User: The target is the bacterial CRISPR-associated endoribonuclease Cas2.

Target sequence: MWMLVMFDLPVLEKAERKAASAFRNTLLDLGFEMSQFSVYLRFCTSQAQLDTLCKSVEQCLPEGGKVHVLQFTDKQYERTITYQGKSRQPSKKAPDQFDLF

Starting minibinder sequence: HLSEKEQRNIADKLMDEAIDKADELLKKGGNIEETARKQFNVLGNAIVKVKRLTGNAYTAKDIAEILIRQYGRKYPQFHGMAKKILEKALKQ

Backbone model:
């Protein structure tokens, strides 16, 4: 399973920037990786792990802004289509384990 | 080489310092267009530094768009100036 956190947070006040930075650092400490600006992605081994992580994210939410938490199956994640400009990038499949030699 | 987390922390620190400086001067300057221009130049210079240090022009573009939107909402009289200066900084 995959968990995606995406957000639009206020940053003009010092307290807001502190909260936004703390939120992003908490996501990194929880094992999320930045997929793109303000979009963080994490593999979850089970629904139970995802539910626990979701509670952890909820506990560190900044006061302002908007946060979405999305859930995907591995099949849905592997169907992700990525473009760099107008160029379509390779699919996000697990490496073939026979390529490890 | 710096990890993505380390690059992000550096960018956050630089932008935090620049926004603090710009915001303090904007509050101080009141109705002074020249002061606002100086402060948006501070933000533009920080965007250039983020682009240089992270090697990711895409991240600098996203930050600039957020600042143009949020400063334009807070100070509508300076929206055009903010847009002009910050978009120019993205071009180097």

All structures and outcomes here are model predictions, untested by experiment.

What happens with glutamate in place of the binder's Asp20, leucine in place of Asp23 and valine in place of Arg69?

Reply: Predicted affinity falls, so the starting design remains the current lead. Binder Asp20 forms salt bridges with target Lys14 and Arg17, and binder Arg69 with target Asp8, while binder Asp23 only grazes target Leu12. The variant cannot be placed reliably, so disrupted charge pairing is only a plausible cause.

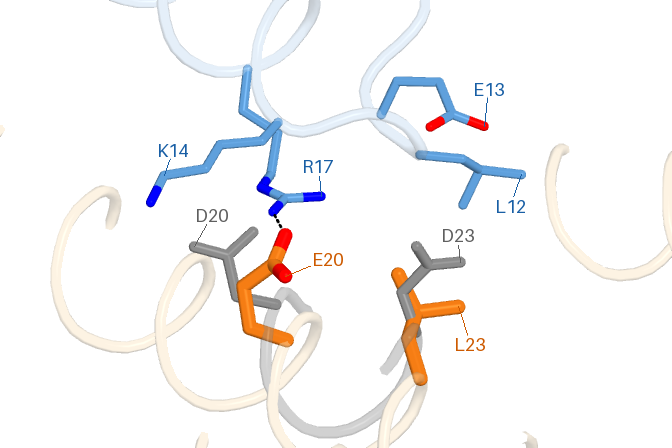
Glutamate and leucine in place of Asp20 and Asp23, with old side chains gray, new ones orange, and target Leu12, Glu13, Lys14 and Arg17 blue. Dashes in these pictures mark polar contacts in a single prediction; the text counts only contacts that most of the models share.

User: What about serine in place of Gln70?

Reply: This is a poorer predicted binder. On the binder's third helix, Gln70 hydrogen-bonds to the backbone of target Leu9 and Val11 and rests against Pro10 and Leu12 in the same loop. The variant's position is uncertain, but serine is probably too short to reach that backbone.

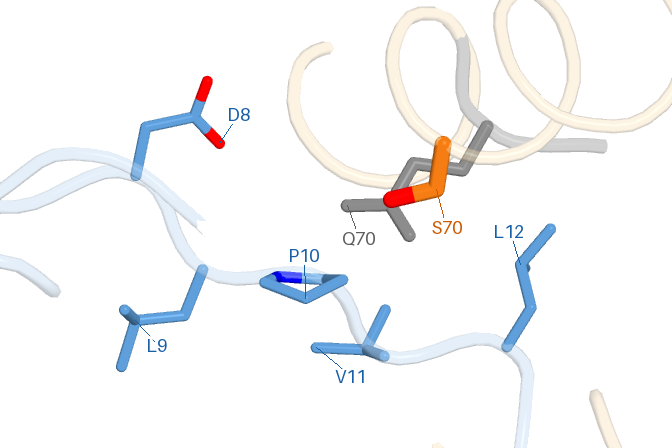
Serine in place of Gln70, with target residues Asp8 through Leu12.

User: And lysine in place of Ile19, arginine in place of Asp23 and valine in place of Ile66?

Reply: Predicted binding is sharply reduced, with no dependable model of the complex. Binder Ile19 normally lies against target Arg17, and binder Ile66 against target Phe37. New positive charges near that arginine may repel it, and valine offers less hydrophobic surface, but these effects cannot be separated.

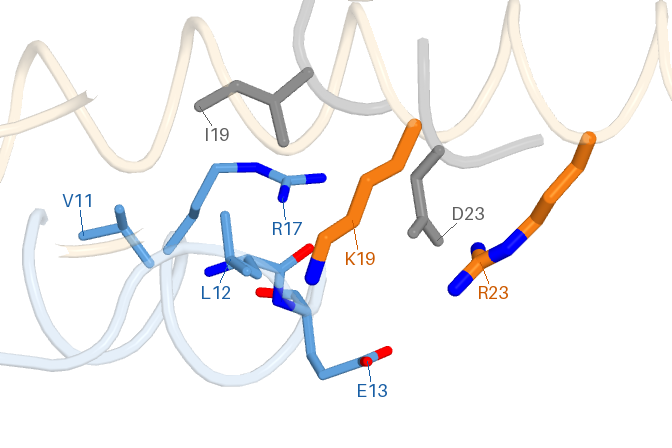
Lysine and arginine in place of Ile19 and Asp23, overlaid on the lead's pose, with target Leu12, Glu13 and Arg17.

User: How does valine in place of Tyr71 fare?

Reply: It is predicted to be harmful. The binder's tyrosine sits against target Leu12, which a small, branched valine may fail to cover. No trustworthy bound structure emerges to confirm this.

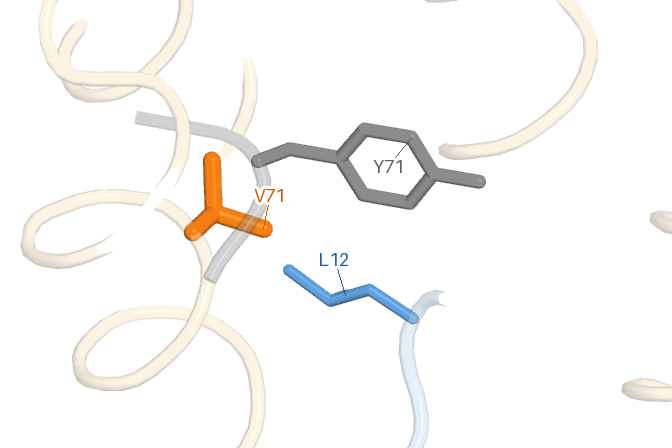
Valine in place of Tyr71, with target Leu12.

User: What does tyrosine in place of Ile19 do?

Reply: Predicted binding is essentially unchanged, and the lead keeps isoleucine. Either side chain lies against target Arg17. That arginine trades its salt bridges with binder Asp16 and Asp20 for one with binder Asp23, which may compensate.

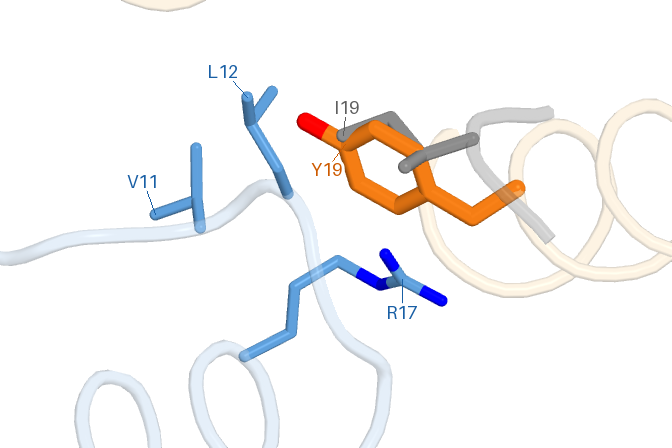
Tyrosine in place of Ile19, with target Val11, Leu12 and Arg17.

User: And glutamine in place of Arg8?

Reply: Predicted affinity rises greatly, and this variant becomes the current lead. Arg8, on the binder's first helix, touches target Arg24 and Phe37 but brings like charges together. Neutral glutamine still touches target Arg24, reaches target Leu28 and hydrogen-bonds to target Asn25 and Tyr40. Relief from repulsion probably contributes, along with the new bonds.

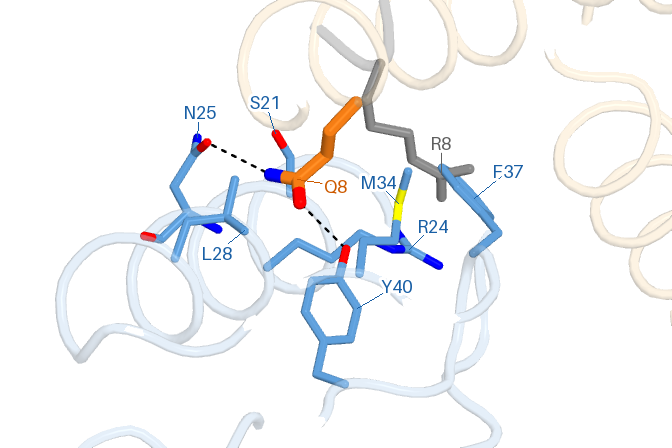
Glutamine in place of Arg8, with target Arg24, Asn25, Leu28, Phe37 and Tyr40.

User: What about methionine in place of Thr59?

Reply: It is predicted to be helpful and joins Gln8 in the lead. Threonine, on the binder's third helix, contacts target Phe37, whereas methionine also reaches target Met34. A longer, flexible, nonpolar side chain seems to suit this hydrophobic patch.

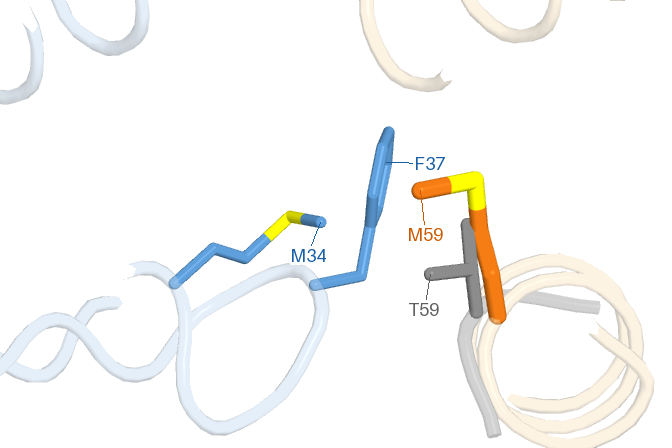
Methionine in place of Thr59, with target Met34 and Phe37.

User: Suppose there is glutamate in place of Lys5, serine in place of Asp16 and glutamate in place of Arg73?

Reply: That variant is less likely to bind, by the model. Binder Lys5's salt bridge with target Asp29 disappears. Binder Asp16's salt bridges with target Lys14 and Arg17 give way to a serine hydrogen bond with that arginine. Either loss could matter, while binder position 73 has no stable contact before or after.

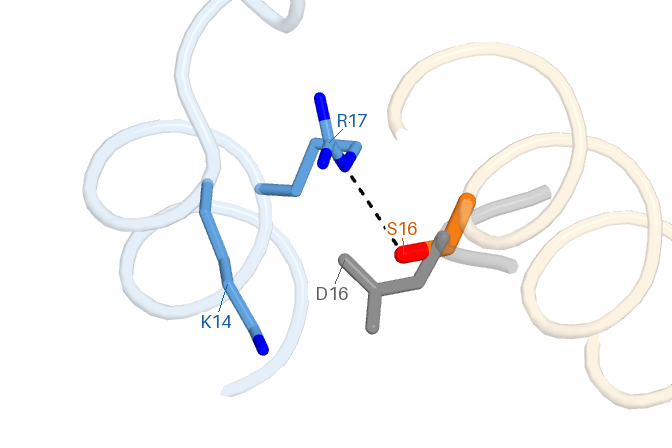
Serine in place of Asp16, with target Lys14 and Arg17.

User: And glutamate in place of Lys5 alone?

Reply: Predicted binding is reduced. Glutamate keeps the contact with target Leu28 but cannot pair with the likewise negative target Asp29, which probably explains part of the cost. Binder Glu4 also loses its hold on target Met34.

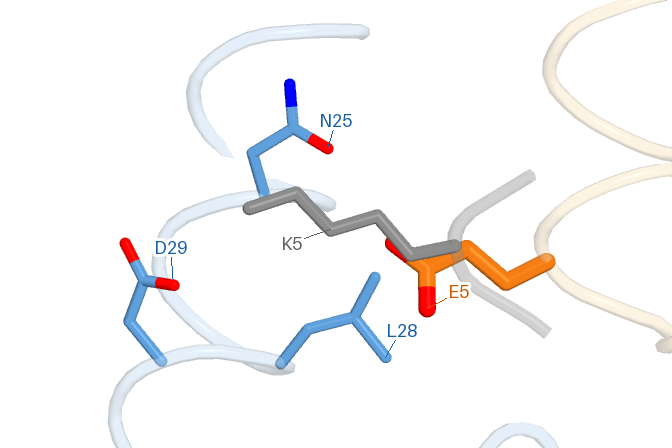
Glutamate in place of Lys5, with target Asn25, Leu28 and Asp29.

User: What about glutamine in place of Asp16, aspartate in place of Ile19, valine in place of Asp23 and leucine in place of Tyr71?

Reply: This is a far poorer predicted binder, and the model cannot settle where it sits. In the lead, binder Asp16 pairs with target Lys14 and Arg17, while binder Ile19 and Tyr71 cover target Arg17 and Leu12, respectively. Disturbing these neighboring charged and nonpolar contacts together may be too much.

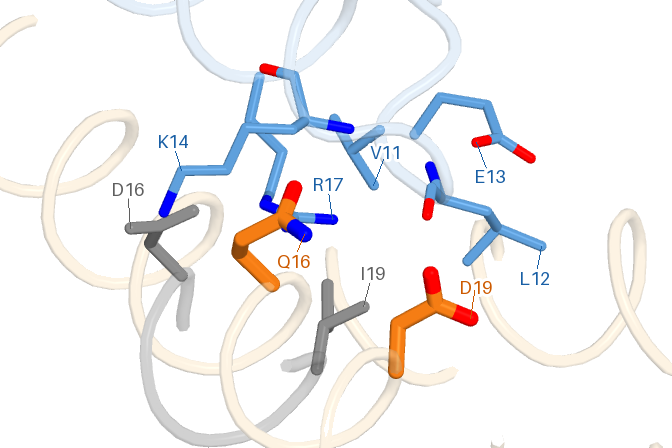
Aspartate and glutamine in place of Ile19 and Asp16, overlaid on the lead's pose, with target Leu12, Lys14 and Arg17.

User: How about glutamate in place of Lys5, leucine in place of Ile19 and phenylalanine in place of Tyr58?

Reply: Predicted affinity falls. The salt bridge to target Asp29 is lost again, leucine preserves the contact with target Arg17, and phenylalanine gives up tyrosine's contact with target Gln84. Glutamate is unfavorable alone, so it may suffice to explain the result.

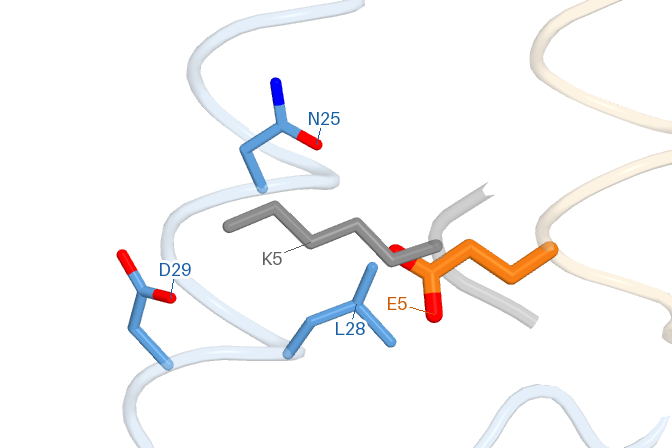
Glutamate in place of Lys5 in this combination, with target Asn25, Leu28 and Asp29.

User: And leucine in place of Glu4, glutamate in place of Lys5, asparagine in place of Asp23 and lysine in place of Asp62?

Reply: Predicted binding is improved, and all four replacements enter the current lead. Binder Leu4 gives up glutamate's hydrogen bond to the target backbone but nestles against target Met34 and Ser35. Binder Asn23 gains a hydrogen bond to the backbone of target Leu12. Binder Lys62 still touches target Phe37, without aspartate's bond to its backbone. Since Glu5 is unfavorable alone, the others presumably outweigh it, though none can be credited individually.

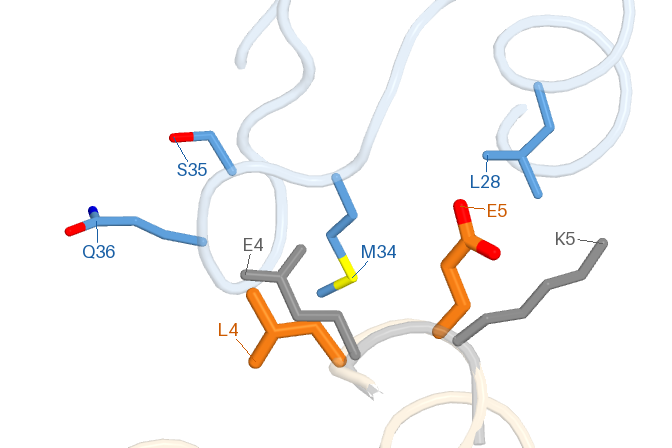
Leucine and glutamate in place of Glu4 and Lys5, the old binder overlaid on the new pose, with target Leu28, Met34 and Ser35.

User: What follows from leucine in place of Ile66, phenylalanine in place of Tyr71 and glutamate in place of Arg73?

Reply: The variant is a better predicted binder and takes over as lead. Binder residue 66 shifts from target Phe37 to target Val11. Binder Phe71 stays against target Leu12, suggesting that the tyrosine hydroxyl is dispensable, and binder Glu73 makes no lasting contact. Binder Asn23 also gains contacts with target Leu12 and Glu13, so the combination may fit this loop more closely.

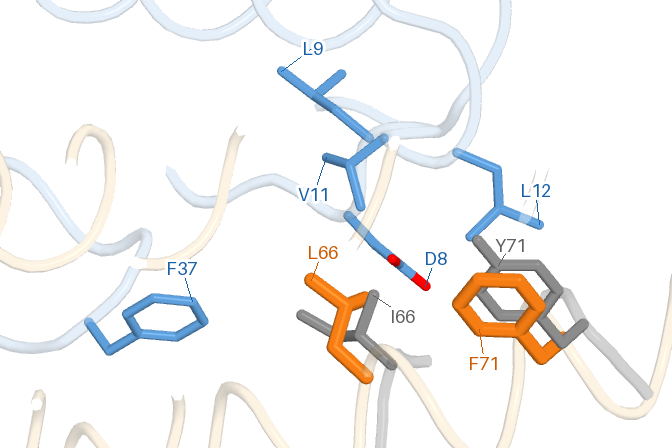
Leucine and phenylalanine in place of Ile66 and Tyr71, with target Val11, Leu12 and Phe37.

User: What about glutamate in place of Asp20 alone?

Reply: The replacement is predicted to be harmful. Glutamate keeps the salt bridge with target Arg17 and leans on target Lys14, but binder Asp16 loses its pairing with that lysine. With charge conserved, the extra length may unsettle the local network.

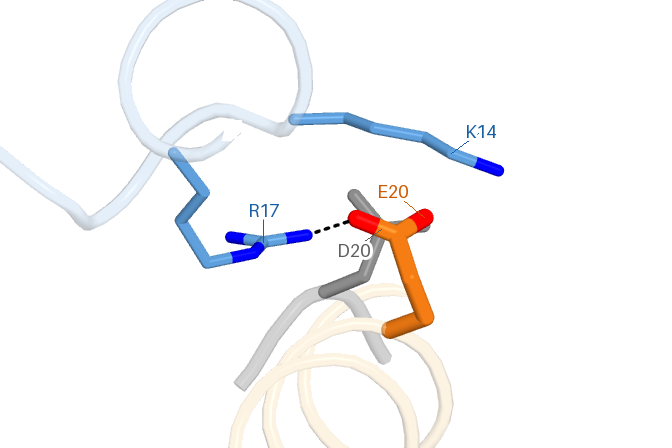
Glutamate in place of Asp20, with target Lys14 and Arg17.

User: And valine in place of Leu4, arginine in place of Lys27 and isoleucine in place of Gln70?

Reply: Predicted affinity falls steeply, leaving no reliable bound arrangement. In the lead, binder Leu4 touches target Met34 and binder Lys27 pairs with target Glu13. Their replacements keep similar chemistry, whereas isoleucine's side chain cannot make glutamine's hydrogen bonds to the target loop. That makes it the likeliest cause, though it is not isolated.

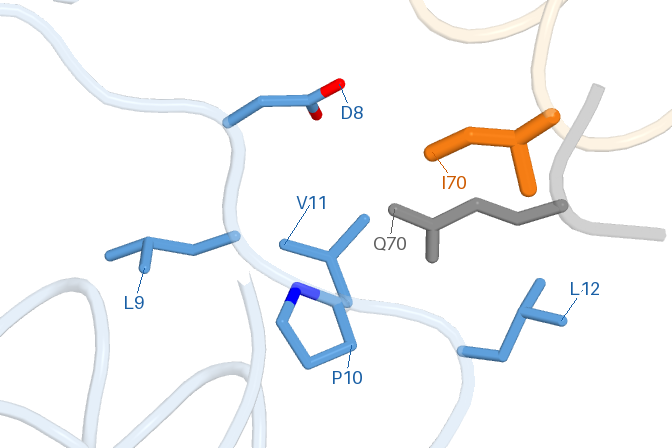
Isoleucine in place of Gln70, with target residues Asp8 through Leu12.

User: What about serine in place of Gln8, phenylalanine in place of Tyr58, leucine in place of Gln70 and arginine in place of Lys74?

Reply: By the model, this variant is much less likely to bind. Leucine touches target Leu12 but loses the bonds to the backbone of target Leu9 and Val11. Serine retains contact with target Met34 while losing target Arg24 and Phe37. Arginine preserves lysine's contacts, and binder residue 58 still only brushes target Gln36, so the lost glutamines probably matter most.

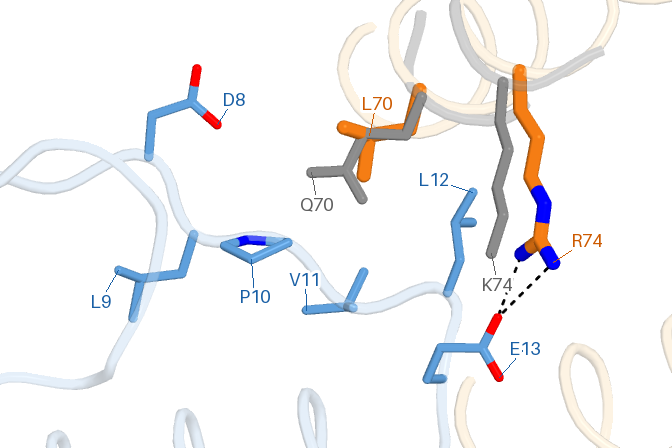
Leucine and arginine in place of Gln70 and Lys74, with target residues Asp8 through Glu13.

User: And glutamine in place of Asn9, proline in place of Gln70, glutamate in place of Gln77 and leucine in place of Lys83?

Reply: Predicted binding is greatly reduced. Of these binder positions, only 70 consistently meets the target. Proline keeps the contact with target Leu12 but forfeits the hydrogen bonds to the loop, and it may also distort the binder's helix.

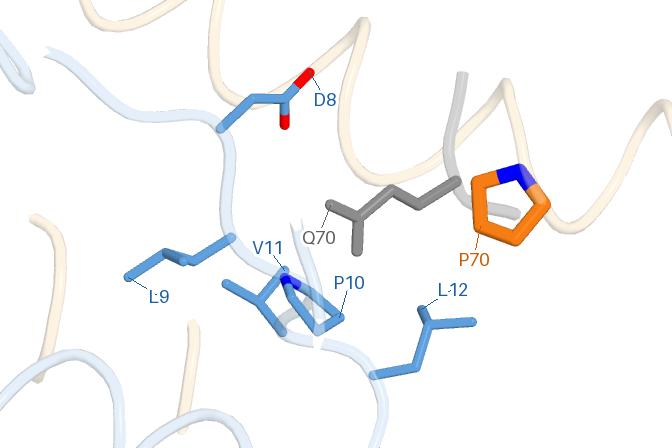
Proline in place of Gln70, with target residues Asp8 through Leu12.

User: Which design ranks highest overall?

Reply: The current lead, a far better predicted binder than the start, carries Leu4, Glu5, Gln8, Asn23, Met59, Lys62, Leu66, Phe71 and Glu73.

Its sequence: HLSLEEQQNIADKLMDEAIDKANELLKKGGNIEETARKQFNVLGNAIVKVKRLTGNAYMAKKIAELLIRQFGEKYPQFHGMAKKILEKALKQ

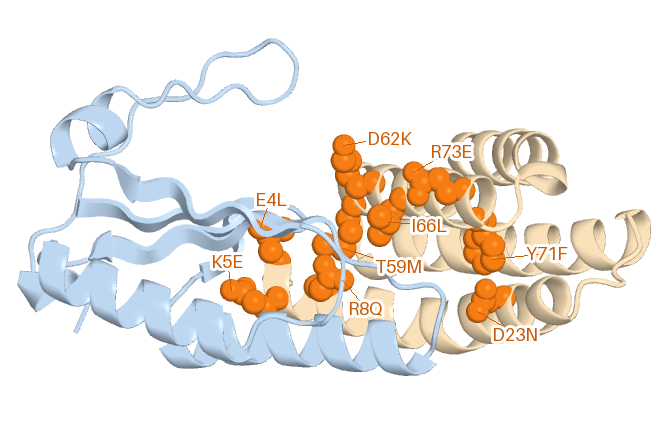
The whole final complex, with the target pale blue, the binder pale orange and side chains that differ from the start as orange spheres.

User: What does this target want from a binder?

Reply: The predictions favor glutamine at binder position 70, bonding to the backbone of target Leu9 and Val11; every variant replacing it fares worse. Around that loop they favor an aromatic binder residue at 71 and, as parts of combinations, Leu66 and Asn23. Binder Arg69 and Lys74 pair with target Asp8 and Glu13.

Facing target Lys14, Arg17 and Arg24, the favored binder has aspartates at 12, 16 and 20, isoleucine or tyrosine at 19, and neutral glutamine at 8, the most helpful single replacement. Near target Met34 and Phe37, the predictions lean toward nonpolar side chains: methionine at binder position 59 and, less certainly, leucine at 4.

On the binder, they argue against arginine at 8, valine at 71 and the longer glutamate at 20. Compared alone, lysine at 5 is also favored over glutamate, even though the best design carries the latter.